Scientist: The target is a TerB family tellurite resistance protein from Xanthomonadales: MSTEGGMSGMLRDLGHMLGGLFGGGEVSPERKLTLEVLFGLLGYLAKLDSLITSHEADFINHKMDELNLNMRERELVSEALQHGRNREIDLSTEFKRFREVHKPGSEECERLYDALLHLAAADERLRPKERQFLETATVELGFDPSELDKRLAKLHTK

The starting design is a 66-residue minibinder: MSSSDINFLIAIIYGIILFVEIEIKDAKKKKGDGKDERIKQLRHIKRTALKLLEELEKEEKKEKHH

Predicted structure:
Amino acid sequence: MSTEGGMSGMLRDLGHMLGGLFGGGEVSPERKLTLEVLFGLLGYLAKLDSLITSHEADFINHKMDELNLNMRERELVSEALQHGRNREIDLSTEFKRFREVHKPGSEECERLYDALLHLAAADERLRPKERQFLETATVELGFDPSELDKRLAKLHTK
Amino acid sequence: MSSSDINFLIAIIYGIILFVEIEIKDAKKKKGDGKDERIKQLRHIKRTALKLLEELEKEEKKEKHH
């Protein structure tokens, strides 16, 4: 039997808190756009790194269930991941959509950038296509081009 | 969990943090005595999610070196 360690407990605790906050509500246009762009870009990037497996949909659905995301949010995330994975998105368009709601250099742009960096920099090497993707994200999200190498170095020193 | 599973879970938690930050921003725009309690709750959720990220990053390093 697999053990459900402290991280699984933390995930369920977070889900209970989120269920009290987000349960049953409509997905606002801002949140819908944020989900679509974030997970579309993550799906695109994960395909570049061959990180997505045949079980990705089941894993994501299980984690969203543990986090008490409503059915509409689960469907949006799954669709966004699929569109990104299948190259059904245009990167420039998605970054533009995000910037129209979240100003360049905002906390929201910071969080999106952090998510992309963590996924791409999971190992010590960064493949050329992944670096090109991150260079684009850096500029599109309003960061100085030098930020990419600084942040990558920071992720690799821990 | 595999390294791939950990990376995807990290991405999901970033999505949750984005949602909470949007909710905090929206709550700050509203006037009323109740907004401080809502912001306090949202900040608590954000802190919990950030702590979970920290633990996931530790687990990611273990899988990387294993």
């Amino acid at each position: 039997m697999s053990t459900e360690g402290g991280m699984s407990g933390m995930l369920r605790d977070l889900g209970h808190m989120l269920g009290g906050l987000f349960g049953g509500g409509e997905v606002s246009p801002e949140r819908k756009l944020t989900l679509e762009v974030l997970f579309g870009l993550l799906g695109y990037l994960a395909k570049l790194d061959s990180l997505i497996t045949s079980h990705e949909a089941d894993f994501i659905n299980h984690k969203m269930d543990e986090l008490n995301l409503n059915m509409r949010e689960r469907e949006l995330v799954s669709e966004a991941l699929q569109h990104g994975r299948n190259r059904e998105i245009d990167l420039s368009t998605e970054f533009k959509r995000f910037r129209e709601v979240h100003k360049p250099g905002s906390e929201e742009c910071e969080r999106l950038y952090d998510a992309l960096l963590h996924l791409a920099a999971a190992d010590e090497r960064l493949r050329p296509k992944e670096r090109q993707f991150l260079e684009t994200a850096t500029v599109e999200l309003g960061f100085d081009p030098s930020e990419l190498d600084k942040r990558l170095a920071k992720l690799h020193t821990k | 969990m595999s390294s791939s599973d950990i990376n995807f879970l990290i991405a999901i938690i970033y999505g949750i943090i984005l949602f909470v930050e949007i909710e905090i921003k929206d709550a700050k725009k509203k006037k009323g005595d109740g907004k401080d309690e809502r912001i306090k709750q949202l900040r608590h959720i954000k802190r919990t999610a950030l702590k979970l990220l920290e633990e996931l990053e530790k687990e990611e390093k273990k899988e990387k070196h294993h």

How does it sit on the target?

Colleague: Its first helix lays F8, L9 and I12 against the target around F59, I60 and K63, then runs toward charged target residues, including R31 and R111. Its second helix covers target M7, M10, L14, M17 and L21. All structures and outcomes here are computed predictions, not measurements.

Scientist: Take that as the baseline. Binder L9 rests against target F59 and K63. Is the L9->F variant predicted to out-bind it?

Colleague: No, it falls short, with no reliable placement on the target. The rigid ring may fit less well than leucine.

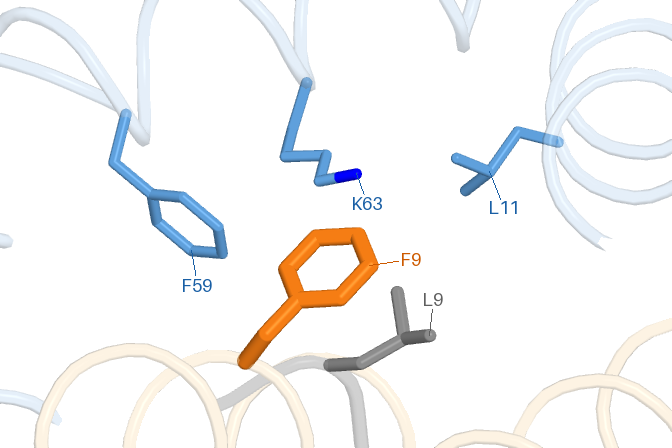
L9->F near target L11, F59 and K63, with the old side chain gray, the new one orange and target residues blue. Dashes in these pictures mark polar contacts in a single prediction; the text counts only contacts that most of the models share.

Scientist: Binder G15 only grazes target L38. Is G15->R tolerated?

Colleague: No, predicted affinity drops, and the binding mode becomes uncertain. There is probably little room for a long, charged side chain against this hydrophobic surface.

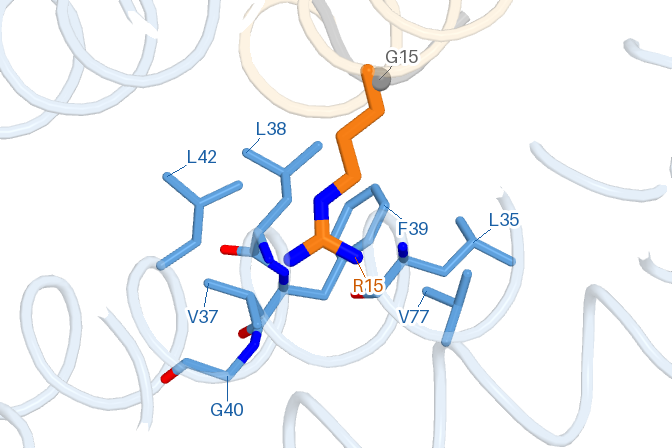
G15->R laid onto the earlier pose, near target L35, L38 and F39.

Scientist: Binder D26 sits near target E30, another negative charge. Does D26->K favour or disfavour binding?

Colleague: It disfavours predicted binding. Reversing the charge looks attractive, but no dependable structure emerges to explain the loss.

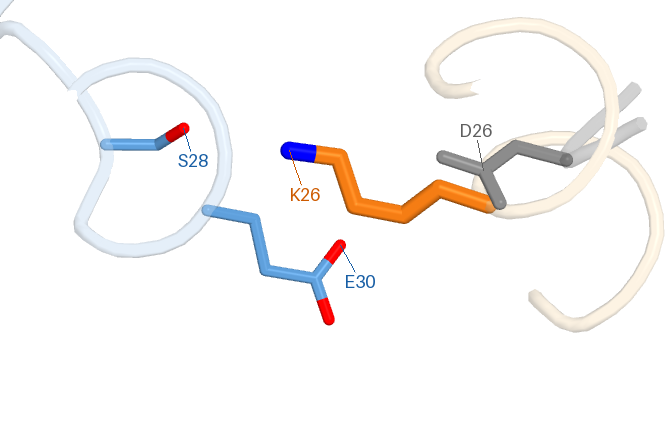
D26->K beside target S28 and E30.

Scientist: Can L9->Y, replacing the leucine against target F59 and K63, beat the baseline?

Colleague: No, it is predicted to bind less well, and its contacts are unclear. As with phenylalanine, the ring's shape may be unsuitable.

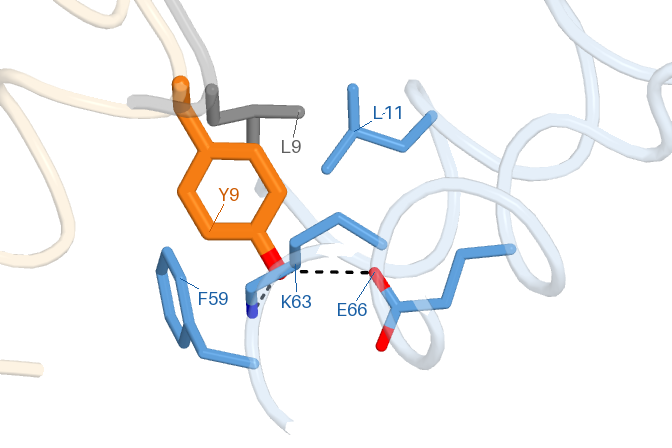
L9->Y with target L11, F59, K63 and E66.

Scientist: Besides L9 on that patch, binder E21 forms a salt bridge with target R111 near E107, and binder A49 touches target L14. Are L9->W, E21->Y and A49->V tolerated together?

Colleague: No, modelled affinity falls, without a settled pose. Added bulk or the missing salt bridge could be responsible.

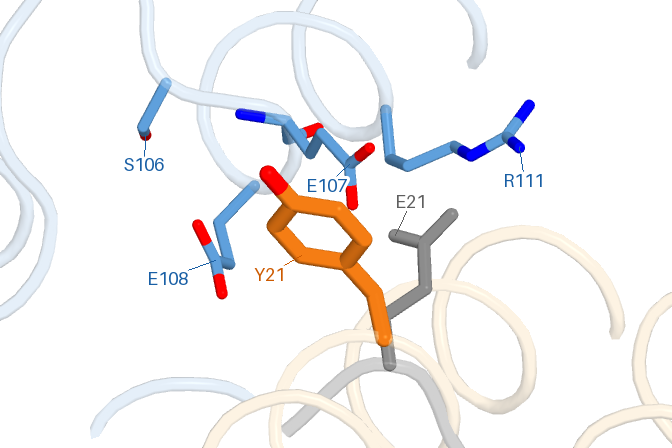
E21->Y laid onto the earlier pose, near target E107, E108 and R111.

Scientist: Binder D5 touches target F59, binder I16 meets target L18 and L67, and binder E23 pairs with target R31. How do D5->N, I16->Y and E23->R affect binding?

Colleague: Together they weaken it in the prediction, leaving the placement doubtful. Arginine facing target R31 might be repelled, though that change isn't isolated.

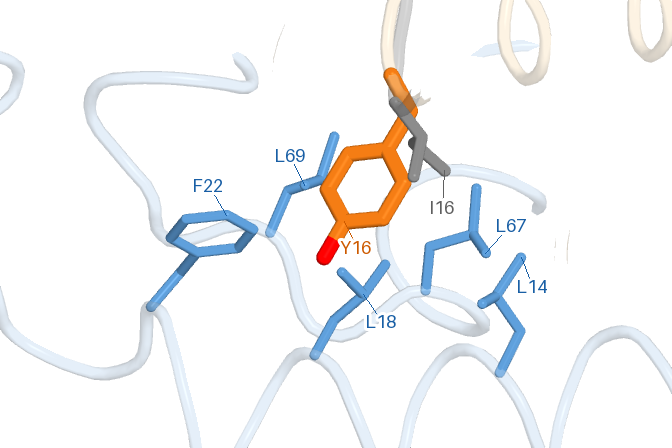
I16->Y laid onto the earlier pose, near target L18, F22 and L67.

Scientist: Binder N7 lies against target A122. Can the N7->Y variant out-bind the baseline?

Colleague: Yes, by a large predicted margin. The tyrosine nestles against target A46, L51 and L119 and hydrogen-bonds to the backbone of target L42 and A46. Its ring probably fills a hydrophobic pocket while its hydroxyl anchors it. Nearby, binder S4 gains a hydrogen bond to the target I52 backbone, binder F8 trades target I52 for T53 and L81, and binder A11 leaves target L42. This variant becomes the baseline.

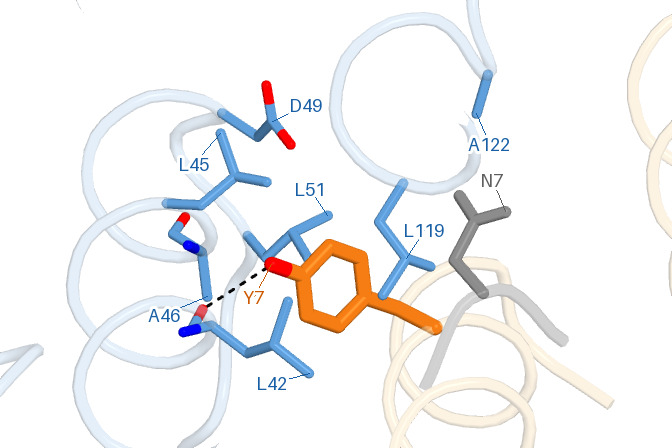
N7->Y among target L42, A46, L51, L119 and A122.

Scientist: Binder I22 now contacts target E30, R31, T34 and H102. Is I22->V tolerated?

Colleague: No, predicted affinity drops sharply, and no trustworthy pose remains. Valine is just one carbon smaller, so isoleucine's reach may matter here.

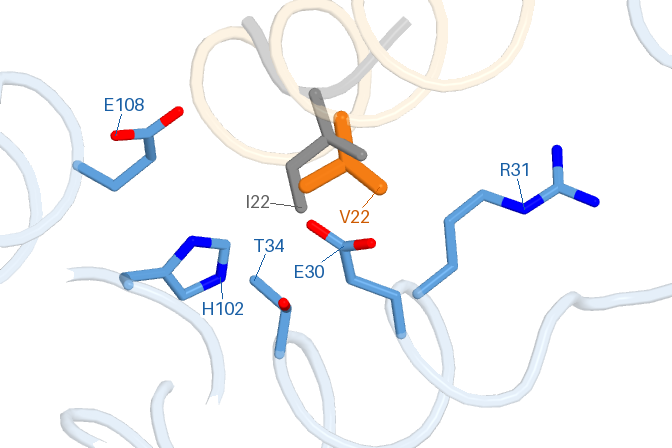
I22->V with target E30, R31, T34 and H102.

Scientist: Binder Y14 hydrogen-bonds to target D114 and H118, binder R38 brushes target L21, and binder E55 touches target M10. Do Y14->R, R38->D and E55->Q favour binding?

Colleague: They strongly disfavour predicted binding, and the new contacts are uncertain. Losing the ring against target R111, A115 and H118 is one possible cause.

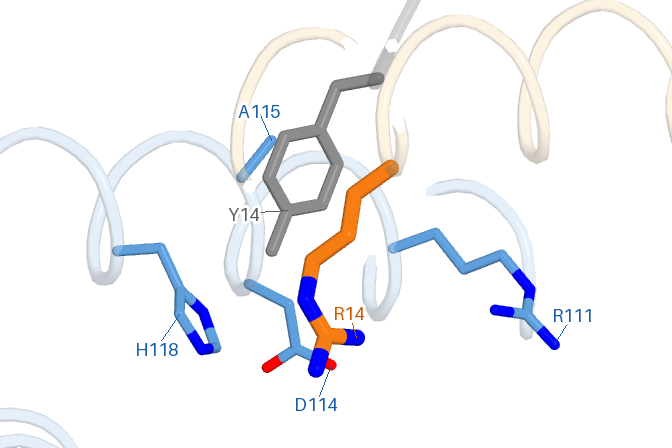
Y14->R with target R111, D114, A115 and H118.

Scientist: Binder L9 now meets target L11, F59 and K63, while binder E21 and A49 still contact target R111 and L14, respectively. Can L9->F, E21->A and A49->V beat the baseline?

Colleague: No, predicted binding falls far short, with no clear docking arrangement. Alanine cannot keep the salt bridge, but either enlarged side chain could also contribute.

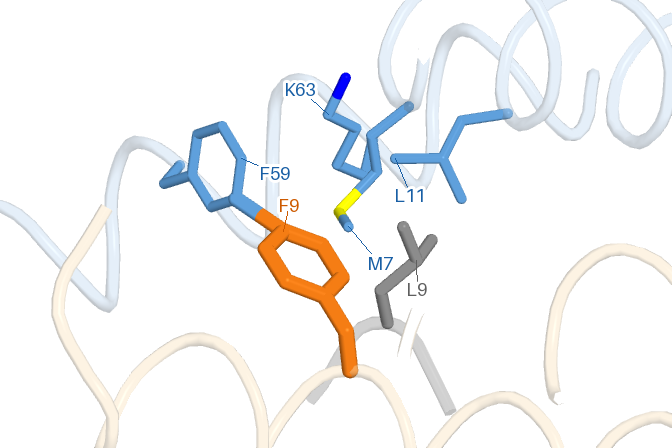
L9->F with target M7, L11, F59 and K63.

Scientist: Binder S4 bonds to the target I52 backbone, binder Y14 to target D114 and H118, and binder F19 leans on target F22 and R31. Are S4->I, Y14->V and F19->W tolerated?

Colleague: No, much of the predicted affinity is lost, and the pose is unreliable. Two hydrogen-bonding hydroxyls disappear, and tryptophan may crowd its site.

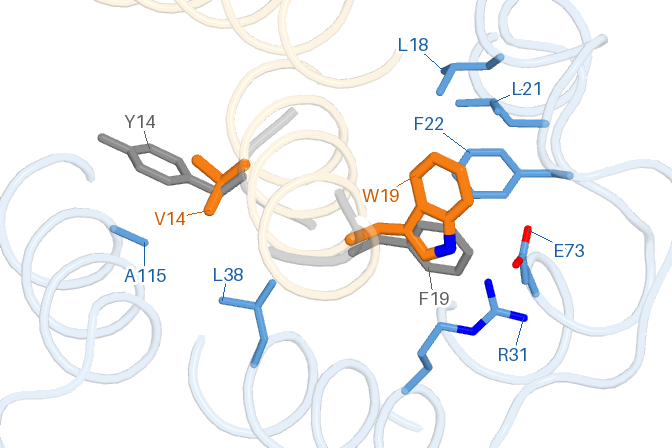
Y14->V and F19->W laid onto the earlier pose, near target F22, R31 and A115.

Scientist: Binder L9 sits on target L11, F59 and K63. Binder E55 touches target M10, which binder K51 skims. What do L9->G, K51->E and E55->A do to binding?

Colleague: They are expected to weaken it greatly, and the interface is unresolved. Glycine could sacrifice packing and loosen the helix, though its share is unknown.

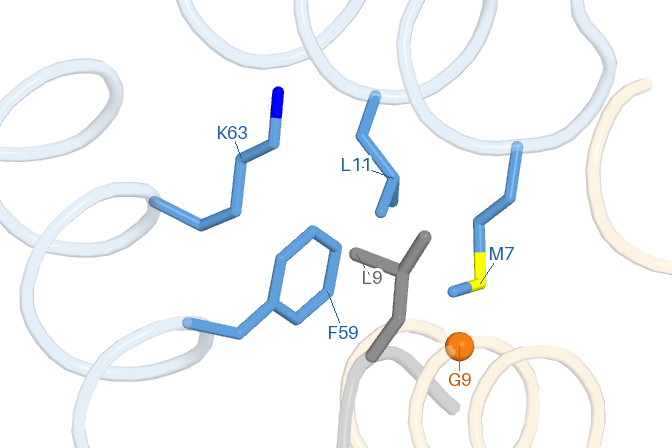
L9->G with target M7, L11, F59 and K63.

Scientist: Binder S4 bonds to target I52, binder D5 touches target F59, and binder L42 meets target L21. Can S4->R, D5->E and L42->A out-bind the baseline?

Colleague: No, the prediction is far weaker. Binder R4 gains a hydrogen bond to target S50 and a salt bridge with target E56, and binder E5 stays on target F59. But binder A42 hardly reaches target L21, and binder Y7 loses its hydrogen bonds to the target backbone. Those losses plausibly outweigh the new polar contacts.

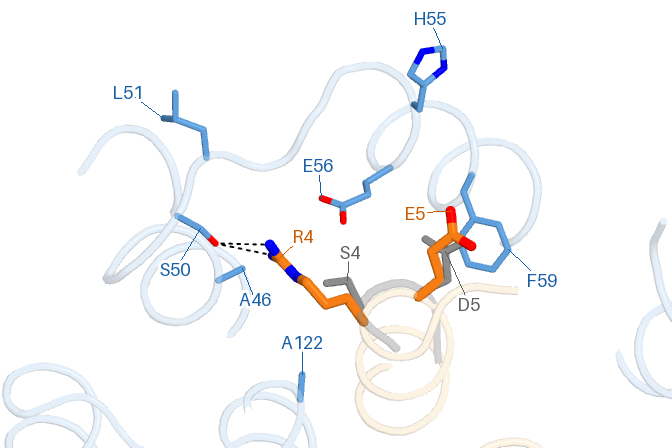
S4->R and D5->E near target S50, E56 and F59, with the old binder laid onto the new pose.

Scientist: Binder F8 contacts target A46, I60 and L81, among others, beside binder L9 on target F59. Binder L18 meets target T34, L38, E108 and R111. Are F8->I, L9->F and L18->F tolerated?

Colleague: No, modelled affinity falls steeply, without a credible pose. All three stay hydrophobic, which suggests that shape matters too.

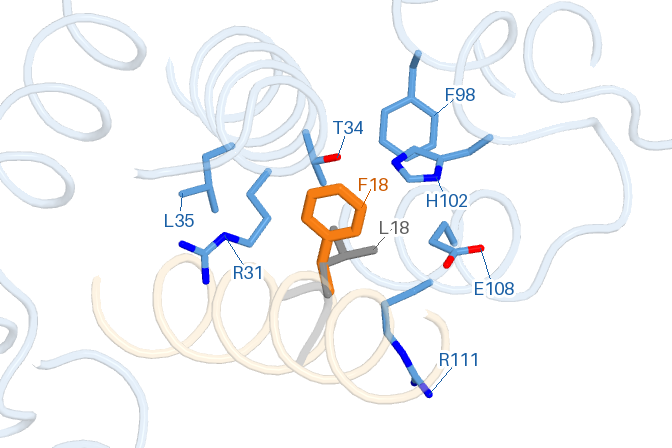
L18->F laid onto the earlier pose, near target T34, F98, E108 and R111.

Scientist: Does L9->F alone, against target L11, F59 and K63, favour binding on this baseline?

Colleague: It strongly disfavours predicted binding, again with uncertain placement. This change alone could therefore account for the losses in the combinations containing it.

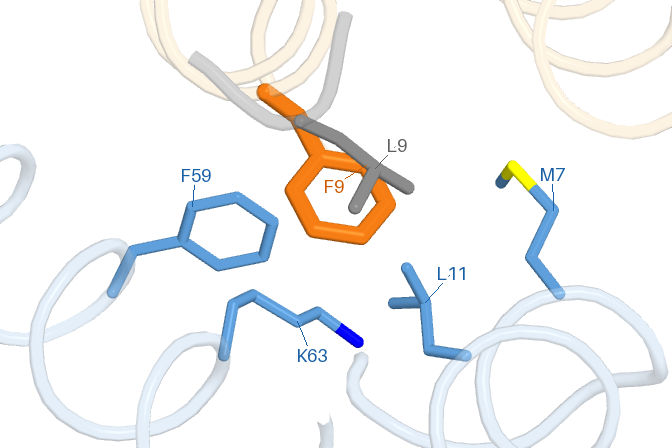
L9->F beside target M7, L11, F59 and K63.

Scientist: Binder D5 touches target F59, binder I6 has no consistent target contact, and binder H44 rests on target M17. Can D5->E, I6->L and H44->A out-bind the baseline?

Colleague: Yes, predicted binding improves, and all three are kept. Binder E5 still touches target F59, binder L6 finds no steady partner, and binder A44 only grazes target M17. Elsewhere, binder D26 gains a salt bridge with target R31, while binder F8 and I22 lose target T53 and E30, respectively. The contacts don't clearly explain the gain. Each new residue favours helices more than its predecessor, which may help.

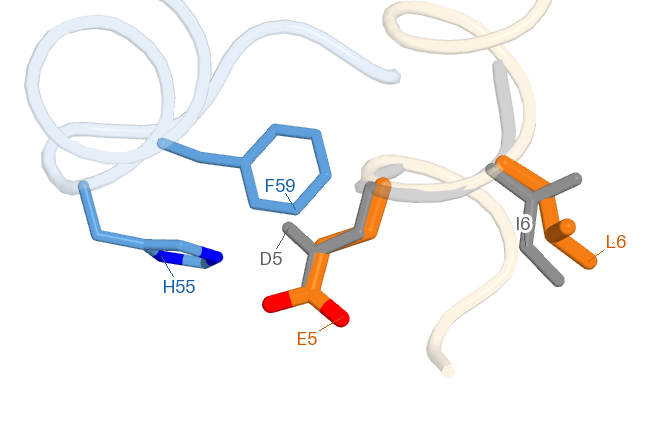
D5->E and I6->L near target H55 and F59.

Scientist: Which design is best overall?

Colleague: The one carrying D5->E, I6->L, N7->Y and H44->A. It has a confidently modelled interface and is predicted to bind far better than the start: MSSSELYFLIAIIYGIILFVEIEIKDAKKKKGDGKDERIKQLRAIKRTALKLLEELEKEEKKEKHH

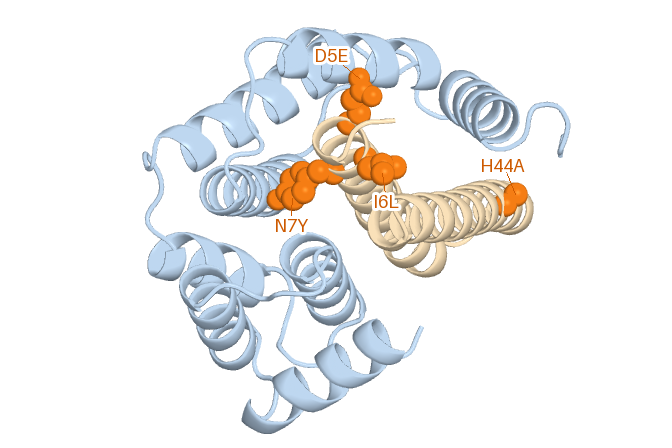
The final complex, with the target pale blue, the binder pale orange and side chains that differ from the start as orange spheres.

Scientist: What does this target want from a binder?

Colleague: The predictions most clearly favour tyrosine at binder position 7, reaching the backbone of target L42 and A46. Single changes also support keeping binder L9 rather than an aromatic, G15 rather than arginine, I22 rather than the shorter valine, and an acidic D26 rather than lysine.

Combined changes and contacts suggest, less firmly, keeping the binder's aromatic F8, Y14 and F19, its aliphatic I16 and L18, and its acidic E21 and E23 opposite target R111 and R31. They also favour helix-forming residues at binder positions 5, 6 and 44, and a hydrophobic second-helix face along target M7 to L21. Avoid adding bulk where the first helix already fits, or gaining a salt bridge at the expense of the tyrosine's backbone hydrogen bonds.